Q: A phenylalanine sits on a helix among valines, beside a strand that can pair with a binder's backbone. This site belongs to a DUF167 domain-containing protein from Chloroflexota, and the binder is a nanobody, numbered sequentially.

Target: MSEPRLHNGKKGAALTVRVVPGSEKDGIVAVLKDGTLKVGVQAQGEAVNNALLAFLAELFEVPVTKFEIVAGASGVDKLISVLDVDVQTVQEKVFARLQ

Starting nanobody: QVQLVESGGGLVQAGGSLRLSCAASGRTSSIKAYGWFRQAQGKEREFVATIIVPGNATYYTNSVKGRFTISRDDATNTVYLQMNSLKPEDTAIYYCAAQKGGFVISYDDPEEFDYWGQGTQVTVSS

Predicted complex (target, then binder):
């Protein structure tokens, strides 16, 4: 089962996120025990979703147009779809921010 | 670990329906996604459908959208694939798969799924 991978850079993924509006900085707060990614954004109110996606797009270096909130648009617990991501690179970028 | 057992495959005429079941047992509390993949003779295993455990969001490959529905019964740890309007090109071995995942869950890459069933054959005759 050790065949070399041909290409893994452009896959679909889902992110489980809890957003904290009104934070002092946009940033990764923690990975929660259930695996949820806790993200702070300075924005409040109706600007929160756009600020969250912009932050994730910049962090993962993926255009914001590749993201869609598919559940939890009006709440803090969100499921976000993203296209064309390398899952391992996303994990590395998140964990680098927690140190 | 996690064990996955598929059932419900068989022979069906084009235009017909089948419902596949996948019974999950073991340490299932860490599973973040369940998926169905299929492998036709001489082809690579391909993504069919995935359900994300938190929130039950669903994803489908384009060729099955509107015909197939993935669902999950949390009480019984069973995942289903309802397959309607079946076509001969749906003929394949169908595999149930599970992904532990963290905050990022790949829903369509078989390399990212940790646990696999043995498969159930679906044959659609013309």
């Amino acid at each position: 089962m050790s065949e070399p991978r041909l290409h893994n850079g452009k896959k679909g993924a889902a992110l489980t996120v809890r957003v904290v509006p009104g934070s002092e900085k946009d940033g990764i707060v923690a990975v929660l025990k259930d695996g949820t990614l806790k993200v702070g954004v300075q924005a409040q109110g109706e600007a929160v979703n756009n600020a969250l996606l912009a932050f994730l797009a910049e962090l993962f270096e993926v255009p914001v147009t590749k993201f869609e909130i598919v559940a939890g648009a009006s709440g803090v617990d969100k499921l976000i779809s993203v296209l064309d991501v390398d899952v391992q690179t996303v994990q590395e970028k998140v964990f680098a921010r927690l140190q | 670990q996690v064990q996955l057992v598929e059932s419900g495959g068989g022979l069906v005429q084009a235009g017909g329906s089948l419902r596949l079941s996948c019974a999950a047992s073991g340490r299932t509390s860490s599973i973040k996604a369940y998926g169905w993949f299929r492998q036709a003779q001489g082809k690579e295993r391909e993504f069919v459908a995935t359900i994300i455990v938190p929130g039950n969001a669903t994803y489908y490959t384009n060729s099955v959208k509107g015909r197939f529905t993935i669902s999950r019964d949390d009480a019984t740890n069973t995942v289903y694939l309802q397959m309607n309007s079946l076509k001969p090109e749906d003929t394949a071995i169908y595999y149930c798969a599970a992904q532990k995942g963290g905050f990022v869950i790949s829903y369509d890459d078989p390399e990212e799924f940790d646990y696999w069933g043995q498969g159930t054959q679906v044959t659609v005759s013309s």

How do they meet?

A: All structures and binding effects here come from computation, not experiment. The nanobody's CDR3 pairs with target G12, A14 and T16, while its F103 and V104 pack against the helix bearing target F95. CDR2 lies over target L79 and S81.

Q: Determine whether binding rises after F103M/E111W in the nanobody.

A: No, it is predicted to fall. M103 still touches the target helix but loses L37 and the backbone hydrogen bonds with T16 and G35. W111 only grazes target M1. Flexible methionine may anchor the loop less well than a ring.

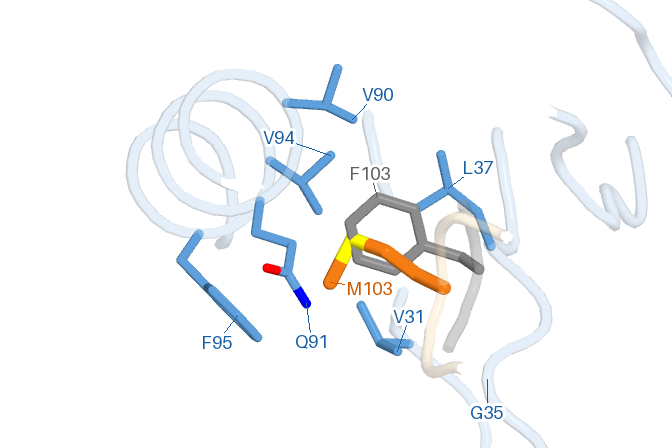
F103M near target V31, L37 and F95, with the old side chain gray, the new orange and target residues blue. Dashes in these pictures mark polar contacts in a single prediction; a bond that most other predictions lack is treated as absent in the text.

Q: Does Y59W/D108G favour or disfavour binding?

A: It disfavours predicted binding. W59 gives up tyrosine's hydrogen bond to target S81, and G108 loses aspartate's bond to the target G12 backbone. Nanobody Y107 gains a bond to S81, apparently too little compensation.

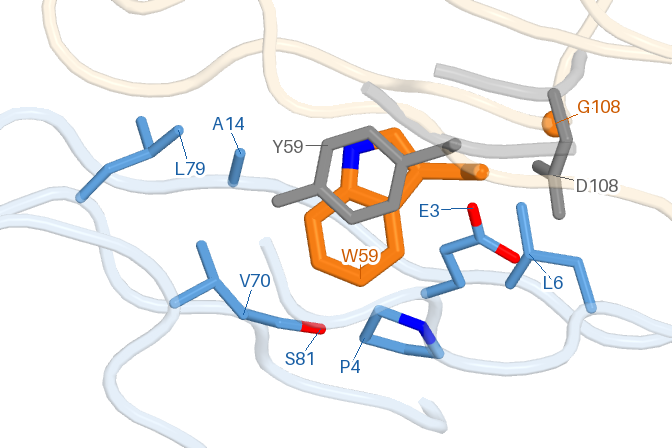
Y59W/D108G with target L6, L79 and S81.

Q: Predict the direction in which Y107I/E111L shifts affinity.

A: Upward; predicted affinity rises, making this the running best. I107 keeps tyrosine's backbone pairing with target G12 and packing on G12 and A13. Position 111 has no steady contact either way, and nanobody Y59 loses its hydrogen bond. The contacts don't explain the gain.

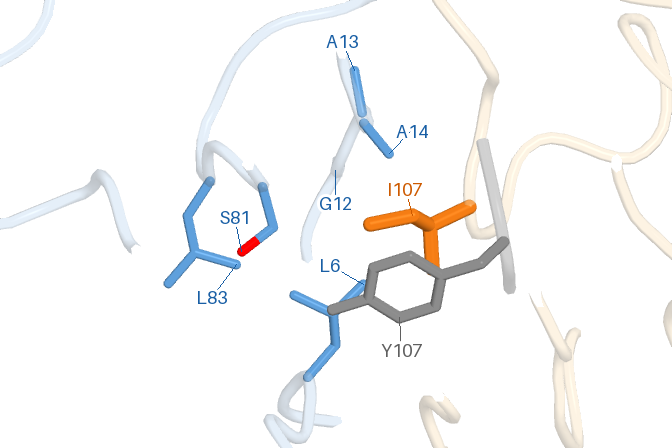
Y107I with target G12 and A13.

Q: Up, down, or flat: binding after F103L/I105G?

A: Far down in the prediction, with no reliable bound arrangement. F103 fitted among target V31, L37 and V94, and I105 paired with target A14. A smaller anchor and a floppy glycine could each unsettle the loop.

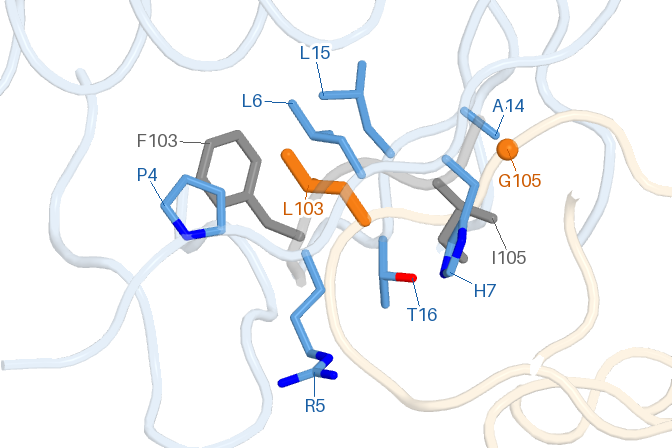
F103L/I105G with target A14, L15 and T16.

Q: Does D108E/E112T give better affinity than the running best has?

A: No, poorer predicted affinity. D108 packed on target K11 and bonded to the G12 backbone; the longer glutamate only skims that loop. T112 loses glutamate's contact with target V87. Side-chain length may matter at both positions.

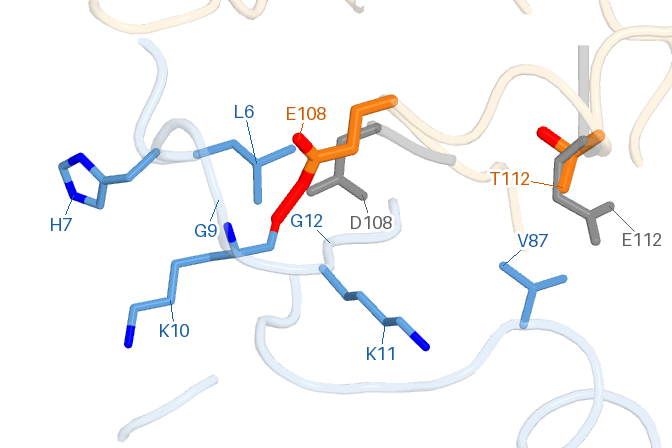
D108E/E112T with target K11, G12 and V87.

Q: Does I52Y/D108T tend to improve or spoil binding?

A: It is predicted to spoil it badly, leaving no dependable complex. Tyrosine may crowd the spot where I52 met target L79, and threonine may miss D108's bond to target G12.

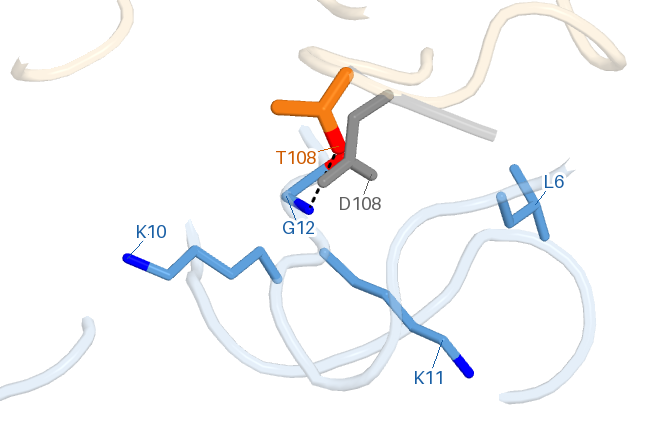
D108T with target K10, K11 and G12.

Q: Determine whether binding rises after I52P/F103I/S106K.

A: No, it is predicted to fall sharply. P52 still meets target L79, and K106 packs on target V87, which serine only brushed. I103 keeps hydrophobic contacts but loses the backbone bonds with target T16 and G35, while nanobody V104 leaves target L15. The loop seems less well seated.

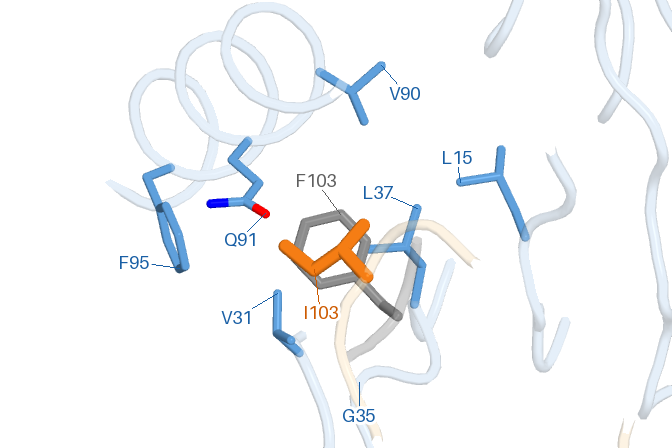
F103I with target V31, G35, L37 and F95.

Q: Does Y59F/S106R favour or disfavour binding?

A: It strongly disfavours modelled binding. Position 59 moves from target S81 to P4 and L6, and nanobody D108 leaves target K11. R106 bonds to the target V85 backbone and nanobody K65 gains a salt bridge with target E3, so new polar contacts are no guarantee.

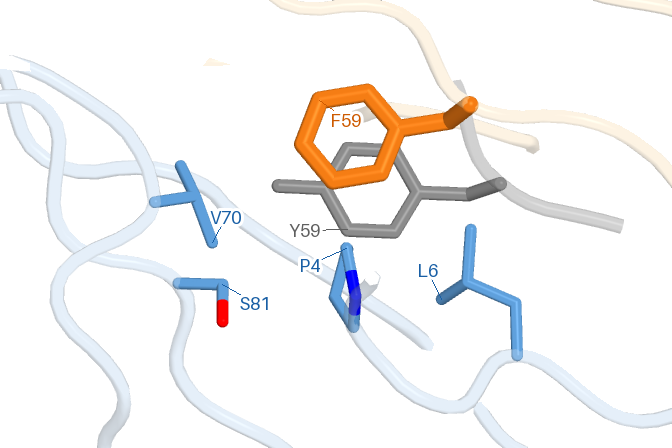
Y59F with target P4, L6 and S81.

Q: Which way does V104L/I107P shift affinity?

A: Steeply downward in the prediction, with no credible placement. Leucine may overfill V104's niche among target L15, V87, V90 and Q91. Proline lacks the backbone NH available to I107 for pairing with target G12.

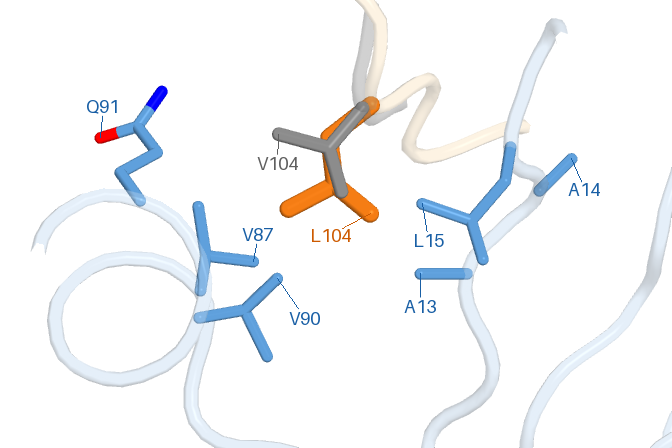
V104L with target L15, V87, V90 and Q91.

Q: Up, down, or flat: binding after I105L/D108N?

A: Up, as predicted, and this becomes the running best. L105 keeps the backbone pairing with target A14, though not the packing. N108 retains aspartate's contacts and adds a hydrogen bond to the target K10 backbone. Its amide can donate as well as accept, which plausibly suits this loop, although neither replacement is isolated.

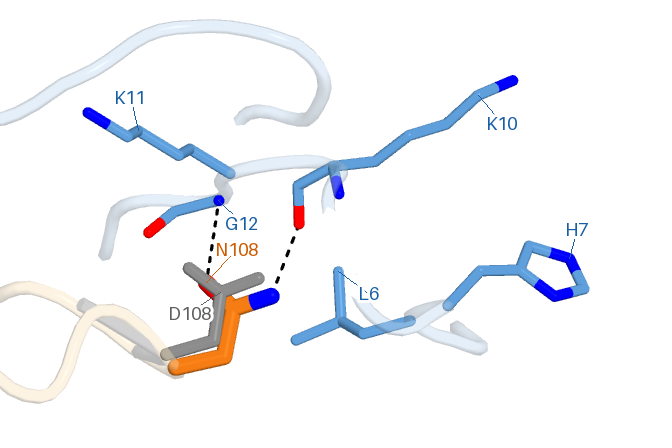
D108N with target K10, K11 and G12.

Q: Does I52V/Y59K give better affinity than the running best has?

A: No, much poorer predicted affinity. V52 still packs on target L79, but K59 abandons target S81 and only grazes H7. Losing tyrosine's broad face may be the cost.

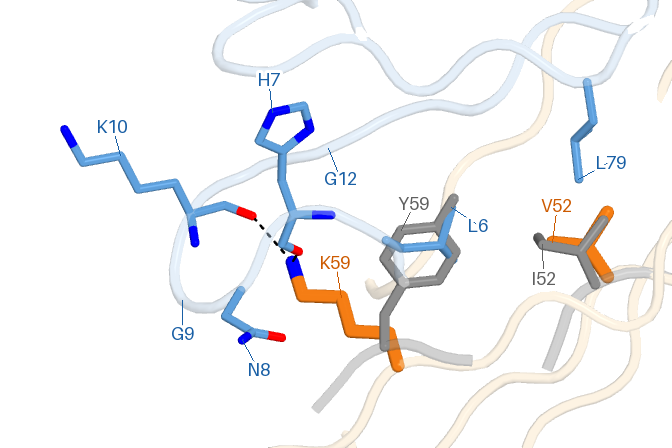
Y59K/I52V with target H7 and L79.

Q: Does K32Q/S106R tend to improve or spoil binding?

A: It is expected to spoil it severely, and no convincing complex emerges. K32, in CDR1, bonded to the target D34 backbone, which glutamine may not reach. Arginine adds bulk where S106 lay close to target G12 and V87.

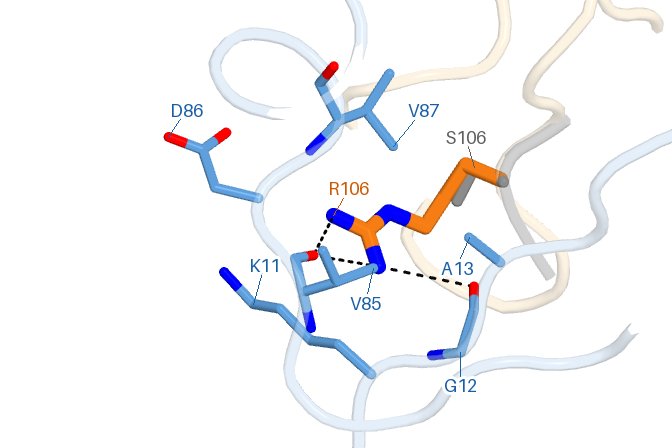
S106R with target G12, V85 and V87.

Q: Determine whether binding rises after I52A/L105T/S106D.

A: No, predicted binding collapses, and the placement is uncertain. The replacements trim the side chain against target L79, make the partner of target A14 polar, and put a charge near target V87. Any could contribute.

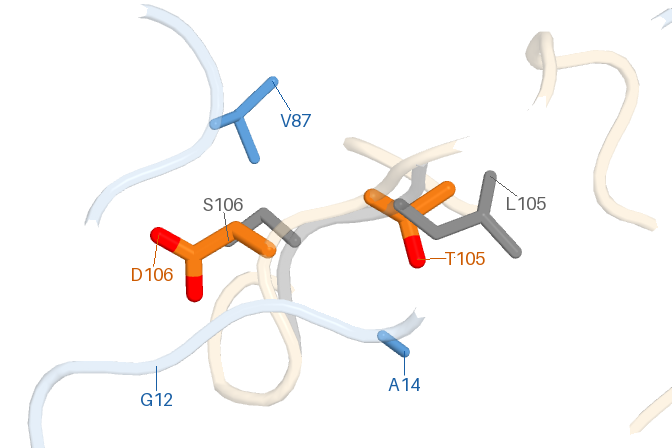
L105T/S106D with target G12, A14 and V87.

Q: Does Y59Q/E112M favour or disfavour binding?

A: It heavily disfavours computed binding. M112 packs on target V87 as glutamate did, whereas Q59 trades target S81 for L6. That casts suspicion on losing the tyrosine, without proving it.

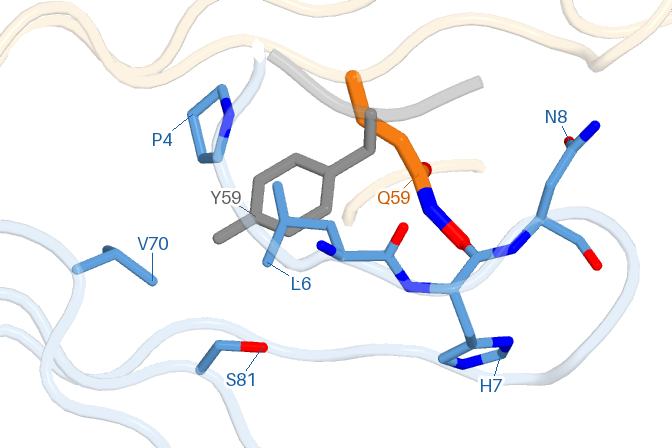
Y59Q with target L6 and S81.

Q: Which way does S106R/E112M shift affinity?

A: Far downward in the prediction, with no trustworthy arrangement. S106 brushed target V87 and E112 packed on it, so long replacements might compete for that surface.

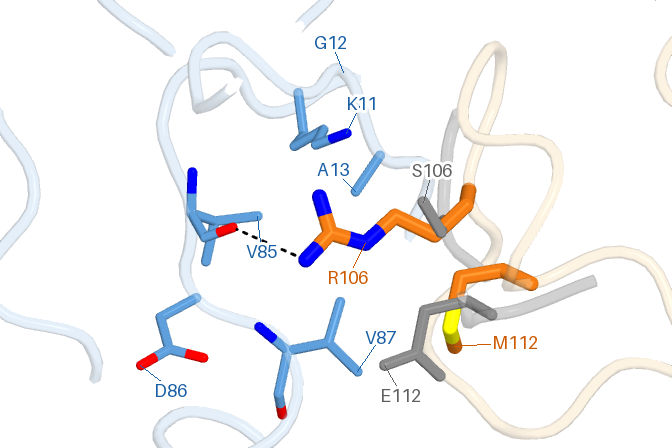
S106R/E112M with target D86 and V87.

Q: Up, down, or flat: binding after Y59F/S106K?

A: Well down, by prediction. F59 leaves target S81 for P4, V70 and L79. K106 packs on target V87 while nanobody E112 loses it, and nanobody N108 loses its bond to target G12. Lysine may be displacing its neighbours.

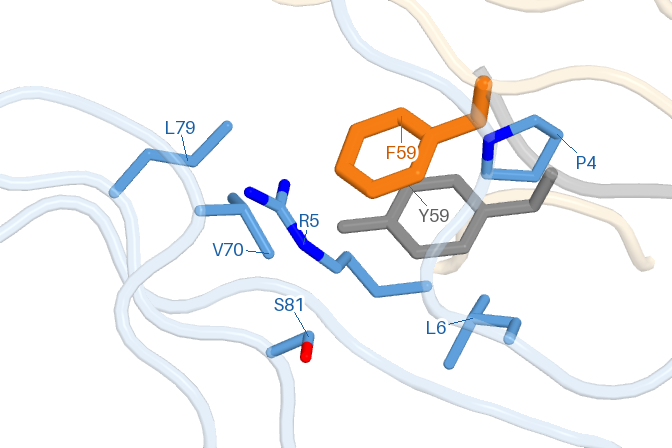
Y59F with target P4, V70, L79 and S81.

Q: Does A57V/L105I/E112Y give better affinity than the running best has?

A: Yes, better predicted affinity, so it is carried forward. V57 extends alanine's contact with target V70 to L79. The restored I105 still pairs with target A14, and Y112 takes over packing on target V87. Fuller cover of these hydrophobic surfaces may help, but credit can't be divided.

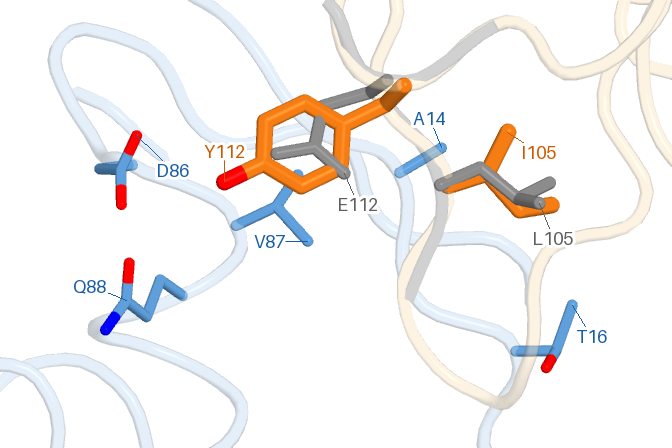
L105I/E112Y with target A14 and V87.

Q: Does G102R/F103I tend to improve or spoil binding?

A: It is predicted to spoil it. R102, like glycine, makes only glancing contact. I103 loses packing on target L37 and Q91 and the backbone bonds with T16 and G35, while nanobody V104 again leaves target L15.

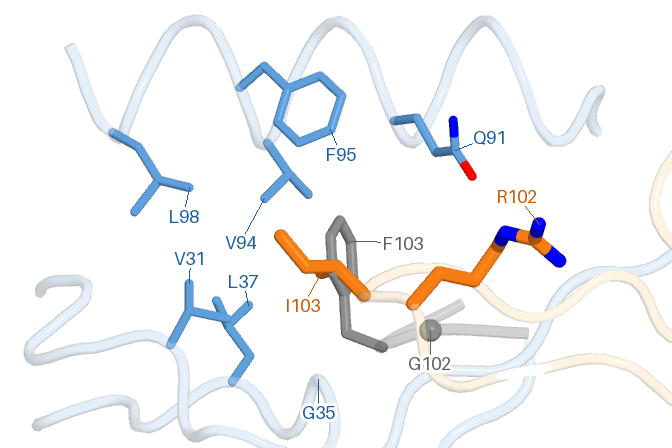
F103I/G102R with target V31, G35, V94 and F95.

Q: Which design is best overall?

A: The one carrying A57V/Y107I/D108N/E111L/E112Y. Its predicted binding is far better than the start's and its modelled interface is confident, though real binding is unknown.

Final nanobody: QVQLVESGGGLVQAGGSLRLSCAASGRTSSIKAYGWFRQAQGKEREFVATIIVPGNVTYYTNSVKGRFTISRDDATNTVYLQMNSLKPEDTAIYYCAAQKGGFVISINDPLYFDYWGQGTQVTVSS

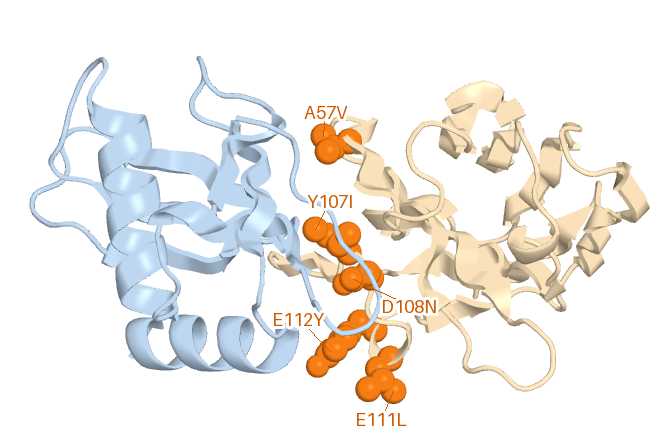
The final complex, target pale blue and nanobody pale orange, with side chains that differ from the start as orange spheres.

Q: What does this target want from a binder?

A: The predictions favour a CDR3 that pairs with the target backbone through positions 103, 105 and 107. Phenylalanine at 103 packs among target V31, L37, V94 and F95, with compact V104 against the same helix. Isoleucine or leucine suits 105, isoleucine suits 107, and asparagine at 108 reaches the target K10 and G12 backbone.

Around that core, they favour hydrophobic I52 and V57 over target L79 and V70, Y59 on target S81, Y112 on target V87, and keeping K32 by target D34.

They discourage replacing nanobody F103, Y59 or I52, putting large or charged residues in place of S106, and introducing glycine or proline into the paired stretch. Every trial combines replacements, so these preferences are inferred from patterns.